# Minibinder substitutions against thiamine phosphate synthase

The starting design was an 83-residue minibinder modelled against thiamine phosphate synthase from Micromonosporaceae.

Target: MPSLGRLHLITDTRPGCDPLAVVRAALPVARADLVVQVRVTDDTTDRQAYDLARRVREHCAPYGATCLVNDRLHVALAVDAHGGHVGADDLPVAAARRVLGRDAVLGATAREPDADARAVAAGASYLGVGPCHPTATKTGLPDPIGTAGVRAVDAAVDVPVLAI

Starting binder: RFIVIYVSKNGLVLIIDDFFEDEEEWDEFKKYFDDGDFTVVYPEDDDDDDDGVRVFYVEIDDDGFPDFLKFLLRQMRERERRR

The two are predicted to dock like this:
Amino acid sequence: MPSLGRLHLITDTRPGCDPLAVVRAALPVARADLVVQVRVTDDTTDRQAYDLARRVREHCAPYGATCLVNDRLHVALAVDAHGGHVGADDLPVAAARRVLGRDAVLGATAREPDADARAVAAGASYLGVGPCHPTATKTGLPDPIGTAGVRAVDAAVDVPVLAI
Amino acid sequence: RFIVIYVSKNGLVLIIDDFFEDEEEWDEFKKYFDDGDFTVVYPEDDDDDDDGVRVFYVEIDDDGFPDFLKFLLRQMRERERRR
């Protein structure tokens, strides 16, 4: 499997954000180590998501950087992105793999150890384990299995594991 | 070893995995921010995951981002070289 870039940049399209400017600034520095995950807000139209993803994909090409699209796998296909990422409320991993095809990069958010193993078996190229940051999103219930941490998941699977 | 950056309107949330062998390396890294033009917020009590995952928030504008990223990549390469 091709090595996954080590620097993952996740965009923000809320008002006041300029995601393309951020991507353009990162590319000359990180080059092929950069993975850009195009993430848009829920109220972003598919047209708007497509326009941003297309521009990101075009900017990545000269640097050998990776372009992934979060959630909206049909947009990922439409812009010839390198793949996508699915979270807990997005398509199941097996379905996402069918949509993206055999060769695309497919990231999945880890939910619990059994689900992690199933996600890899279903075709995930990498796992994100989290949330690791202390925002208000941590108001959810404690993950009884997630107390094992990122290292435990990394030791149990053969794909890259990212703290997210 | 991976760095994940969530870009927001006013700054960055960084999640840095497996870059630092101990608290002394982490403390040396934090001193760089004390000398720089970056405002950094560290979450309290995150060292219970102690496997080298660090989370912090940096207030940074468009002009500072490329230089900050160069610094991160240099730190990543230097620590790989020492191991």

The binder's first strand paired with a target strand, with I3, I5 and V7 making backbone hydrogen bonds to target R6, H8 and I10. Its second helix laid F65, L69 and L73 against the target helix spanning V22 to A30. Binder D17 and E80 formed salt bridges with target R151 and R6, respectively.

All structures and binding outcomes here are predictions, with no experimental measurements behind them. Each mutant was made from, and compared with, the best design so far, called the parent. Substitutions always refer to the binder.

## 1. R1M/K9R/L69T/L73I

Loop residues R1 and K9 lay against target R6 and G16, the former only lightly, while L69 and L73 covered target A26, V29 and A30. Together, the substitutions were predicted to hurt binding severely. No reliable pose emerged. Two β-branched residues may have suited the helix poorly, but neither was tested alone.

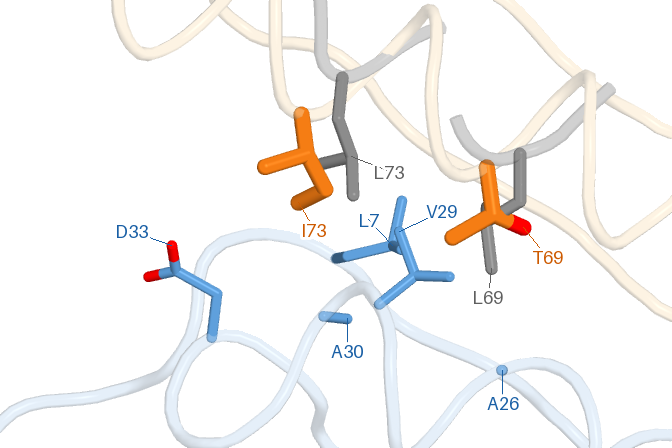
L73I and L69T near target A26, V29 and A30, with old side chains gray, new ones orange and target residues blue. Each close-up shows one of several predicted models, with close polar atoms joined by dashes; only those that persist from model to model count as bonds in the text.

## 2. R1K/V53A/L73Y/E80Q

R1 grazed target R6, and E80 formed a salt bridge with it. V53 packed against target V150 and A163, and L73 against V29 and A30. The bottom line was poorer predicted binding. Y73 hydrogen-bonded to target D33 and K1 paired with D154, but A53 kept little contact and the salt bridges to target R6 and R151 disappeared. Those losses plausibly outweighed the gains.

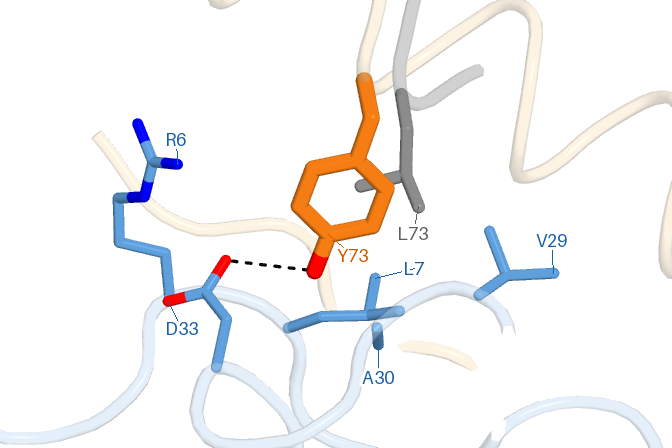
L73Y beside target L7, V29, A30 and D33.

## 3. D17L

D17, on the second strand, paired with target R151. With leucine there, the mutant was predicted to be a much poorer binder than the parent. The complex could not be modelled with confidence, perhaps because leucine offered the arginine no countercharge.

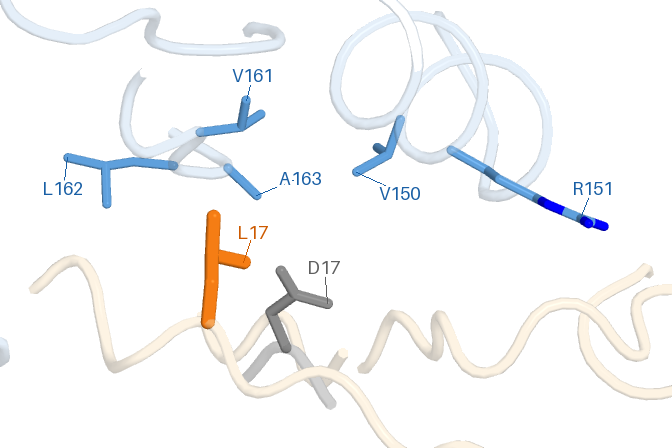
D17L near target V150, R151 and V161.

## 4. F2S/F19G/V55E/D63E

F2 rested on target L4, R6, P160 and L162, and V55 brushed C132 and H133. F19 and D63 had no lasting contacts. This combination weakened predicted binding. The pose shifted, S2 hardly reached the target, and binder V7 lost its backbone bond to target I10. Frayed strand pairing was a possible cause.

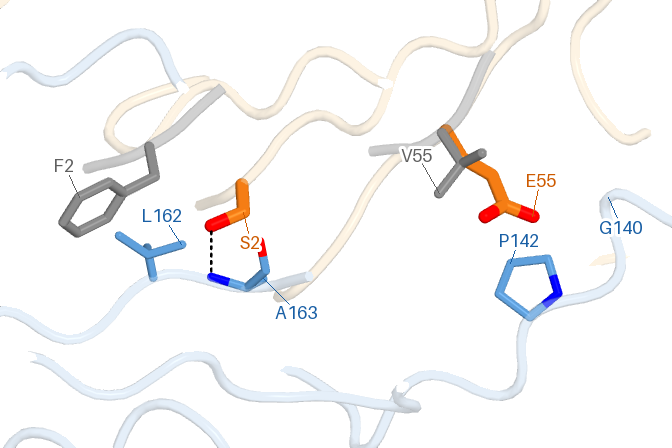
F2S and V55E near target G140, P142, L162 and A163, with the parent laid onto the new pose.

## 5. D17G

This substitution removed the side chain that paired with target R151. The result was far poorer predicted binding, without a dependable pose. Since leucine had fared similarly, loss of the carboxylate was the simplest shared explanation, although glycine may also have loosened the strand.

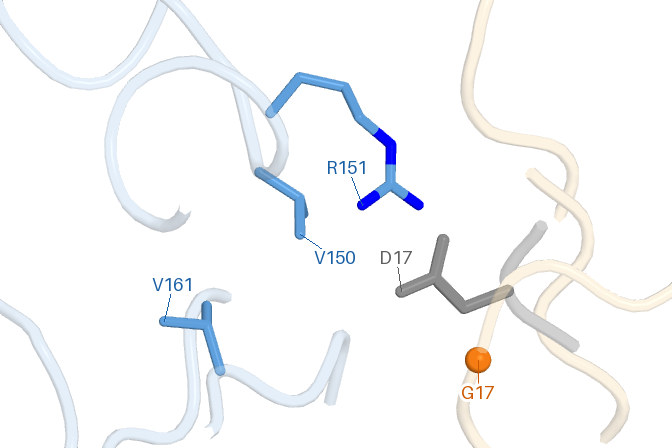
D17G near target V150, R151 and V161, with the mutant laid onto the parent's pose.

## 6. I15Y/D46A/D51E/P66E

I15 sat against target C132, A163 and I164, and D51 hydrogen-bonded to R151 through a backbone contact. P66 skimmed target A25 and V29, while D46 had no steady partner. The mutant was expected to bind far less well than the parent. Its placement was uncertain. Tyrosine may have crowded the space around position 15, though the other changes could have contributed.

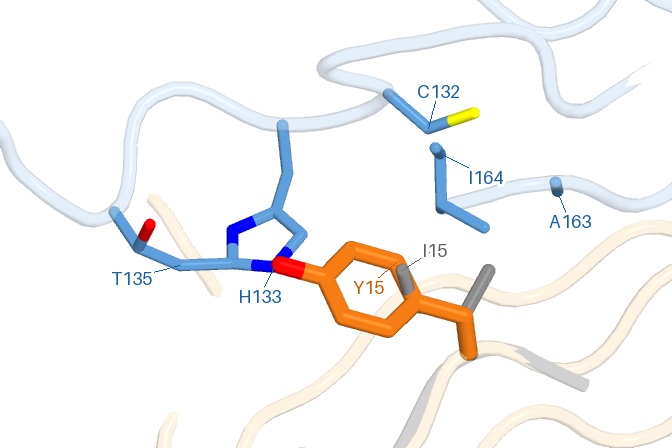
I15Y among target C132, H133, A163 and I164.

## 7. Y6N/S8E/D46N/V55N

On the first strand, Y6 packed on target I10 and S8 lightly touched D12, R14 and C17. V55 grazed target C132 and H133, and D46 had no regular contact. The set hurt computed binding. E8 paired with target R14 but approached the like-charged D12. N55 hydrogen-bonded to target H133, while binder D17 lost its salt bridge and V53 its packing. The new polar contacts apparently did not compensate.

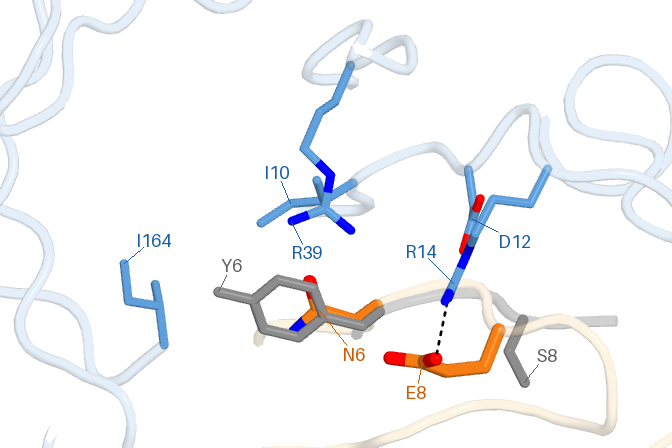
S8E and Y6N near target I10, D12 and R14.

## 8. I15W/D51Q/L69V/M76Q

I15 contacted target C132, A163 and I164, and D51 held R151. On the helix, L69 met target A26 and V29, and M76 met R6. Predicted binding came out much poorer, and no trustworthy pose was found. An oversized ring at position 15 or a shortened side chain at 69 could have been responsible.

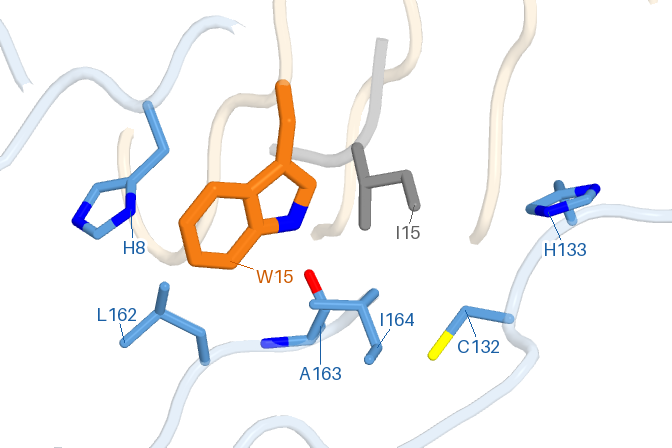
I15W near target C132, H133, A163 and I164, with the mutant laid onto the parent's pose.

## 9. F2H

F2 lay across target L4, R6, P160 and L162. Histidine there made a likely poorer binder than the parent in the model. H2 kept much of the packing and hydrogen-bonded to the backbone of target G5, but the distant salt bridge between binder D17 and target R151 vanished. The local contacts did not clearly explain the decline.

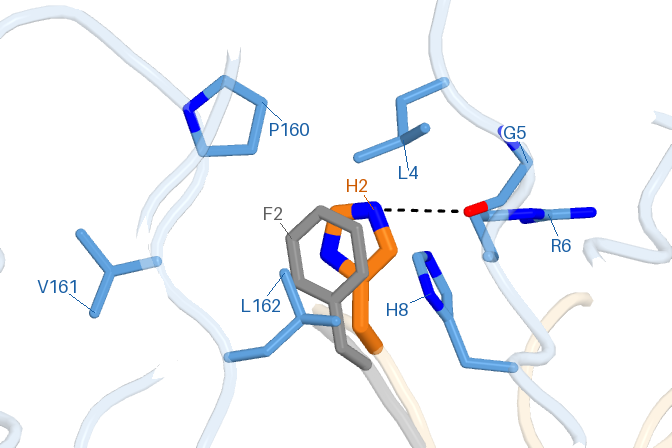
F2H among target L4, G5, R6, H8, P160 and L162.

## 10. K9P

K9, in the loop after the first strand, packed on target G16. Proline was predicted to help binding, and this mutant became the parent. P9 packed against target R14 and C17, although binder V53 lost contact with target V150. Proline may have stiffened the turn while removing a positive charge near target R14.

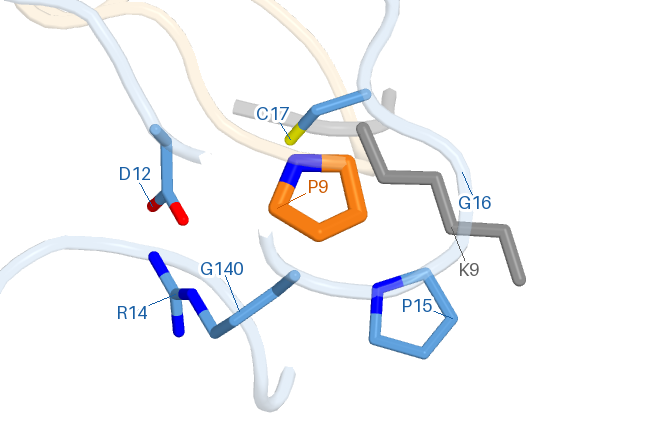
K9P beside target R14, P15, G16 and C17.

## 11. R1K/F2L/P43K/D50G

F2 covered target L4, R6, P160 and L162. R1 and D50 only brushed target R6 and R151, respectively, and P43 had no stable contact. The outcome was much poorer predicted binding. L2 retained only target R6 and L162, and G50 made no steady contact. These modest changes did not account for so large a drop.

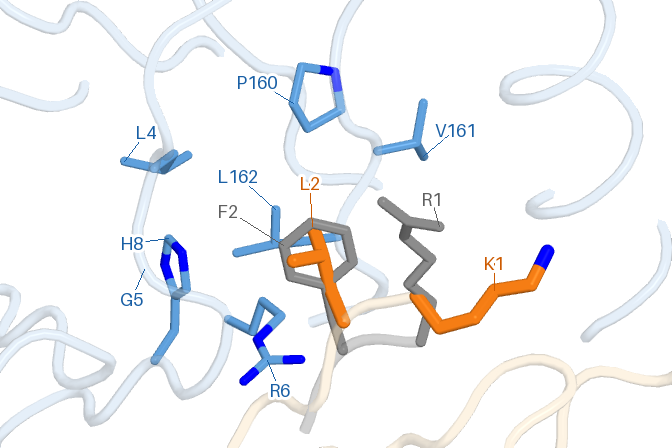
F2L and R1K near target L4, R6, P160 and L162.

## 12. Y6Q

In the current parent, Y6 packed on target I10 and I164. The mutant was predicted to bind about as well as the parent, which was retained. Q6 still touched target I10, and binder V7 gained contact with target D12. The aromatic ring therefore seemed dispensable.

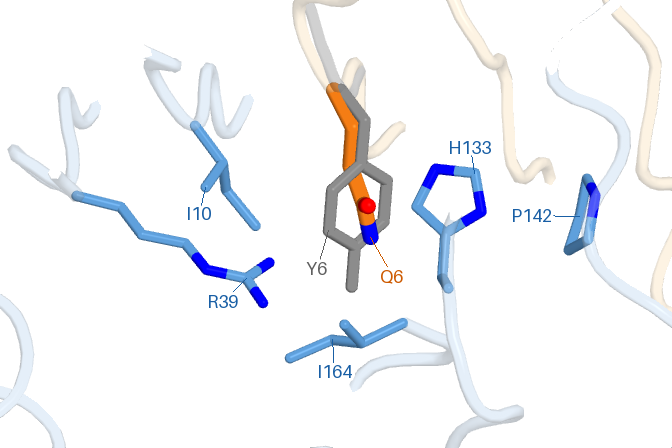
Y6Q near target I10, R39 and I164.

## 13. I15L/D51E/G52A/Y57H

I15 packed on target A163 and I164, and Y57 on L141. D51 made its backbone hydrogen bond with target R151, which G52 just reached. The substitutions reduced predicted binding. L15 added target C132 and H133, while A52 and binder D18 engaged target R151. However, E51 lost the hydrogen bond and H57 left target L141, which may have mattered more.

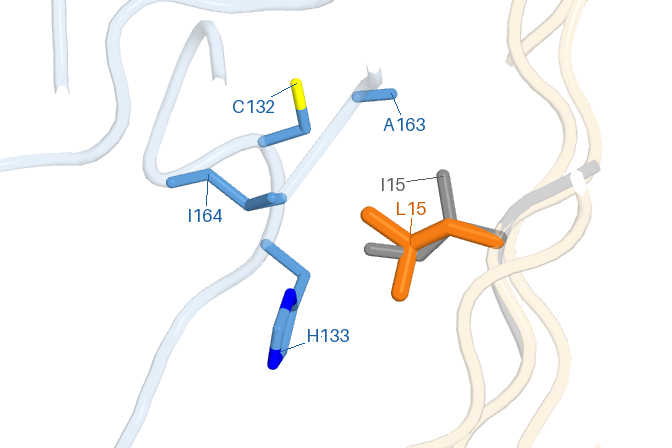
I15L among target C132, H133, A163 and I164.

## 14. Y6L/Y57V/L69I/L73K

Y6 touched target I10 and I164, and Y57 touched L141. L69 and L73 together covered target L7, A26, V29 and A30. Predicted binding was far poorer, with no credible pose. Placing lysine against this nonpolar patch was a plausible cause, as was another β-branched residue at position 69.

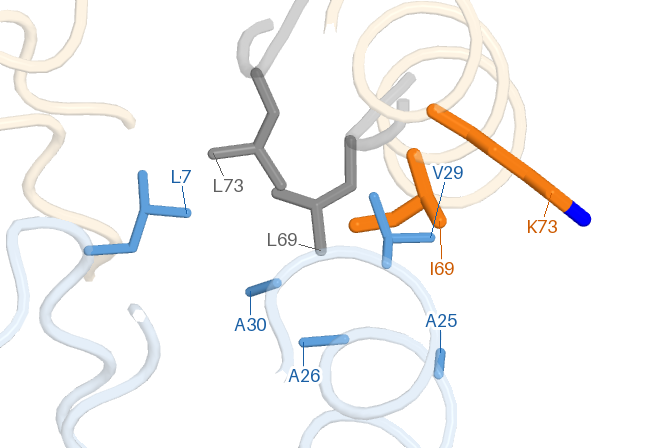
L69I and L73K facing target L7, A25, A26, V29 and A30.

## 15. F2D/I3V/V13Y/L73F

F2 packed on target L4, R6, P160 and L162, and I3 paired with the backbone of R6 and H8. L73 met target L7, V29 and A30, while V13 had no persistent contact. This mutant was predicted to be a better binder than the parent and replaced it.

F73 extended its packing to target A26, which binder F65 released. V3 preserved the strand pairing, D2 kept only target L162, and Y13 found no steady partner. Binder V7, P9 and L12 gained target P19, G16 and V22, respectively. Fuller nonpolar packing may have helped, but no substitution could be credited individually.

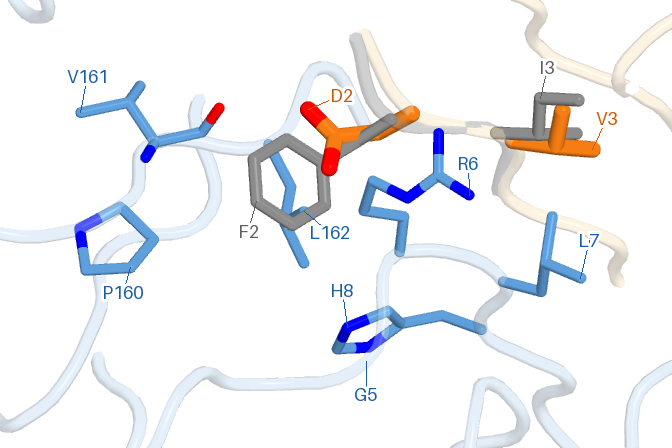
F2D and I3V near target R6, L7, H8 and L162.

## The final design

Mutant 15 was the best overall, carrying F2D/I3V/K9P/V13Y/L73F. It had a confidently modelled interface and far better predicted binding than the starting design.

Final binder: RDVVIYVSPNGLYLIIDDFFEDEEEWDEFKKYFDDGDFTVVYPEDDDDDDDGVRVFYVEIDDDGFPDFLKFLFRQMRERERRR

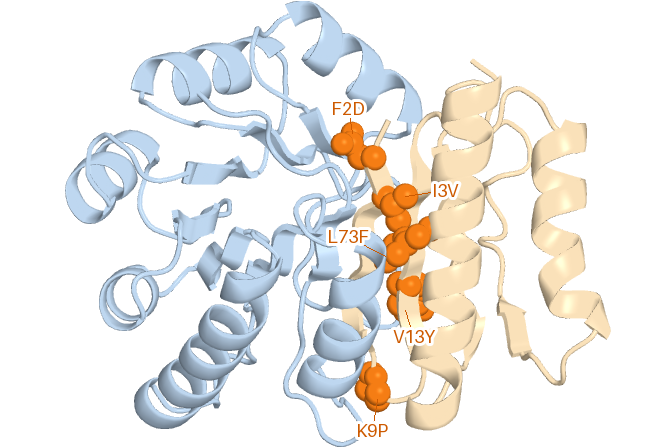
The final complex, with the target pale blue, the binder pale orange and side chains changed from the start shown as orange spheres.

## What this target wants from a binder

The predictions favored an intact edge strand, with nonpolar residues at binder positions 3, 5 and 7 pairing through their backbones with target R6, H8 and I10. Proline at 9 suited the target's R14 to C17 loop and was the only improvement traced to a single substitution. Position 6 tolerated glutamine, and position 2 did not require a ring in the final combination.

The helix favored nonpolar side chains, namely F65, L69 and F73, against target A21 to A30, with binder E80 pairing with target R6. Mutants with β-branched residues at 69 or lysine at 73 fared badly, always alongside other changes.

On the other flank, the predictions favored keeping binder I15 against target A163 and I164, and binder D51 at target R151. These were only changed together, so the warning against large rings at 15 remained tentative. Replacing binder D17 with leucine or glycine was strongly disfavored, although its salt bridge was not among the final design's contacts.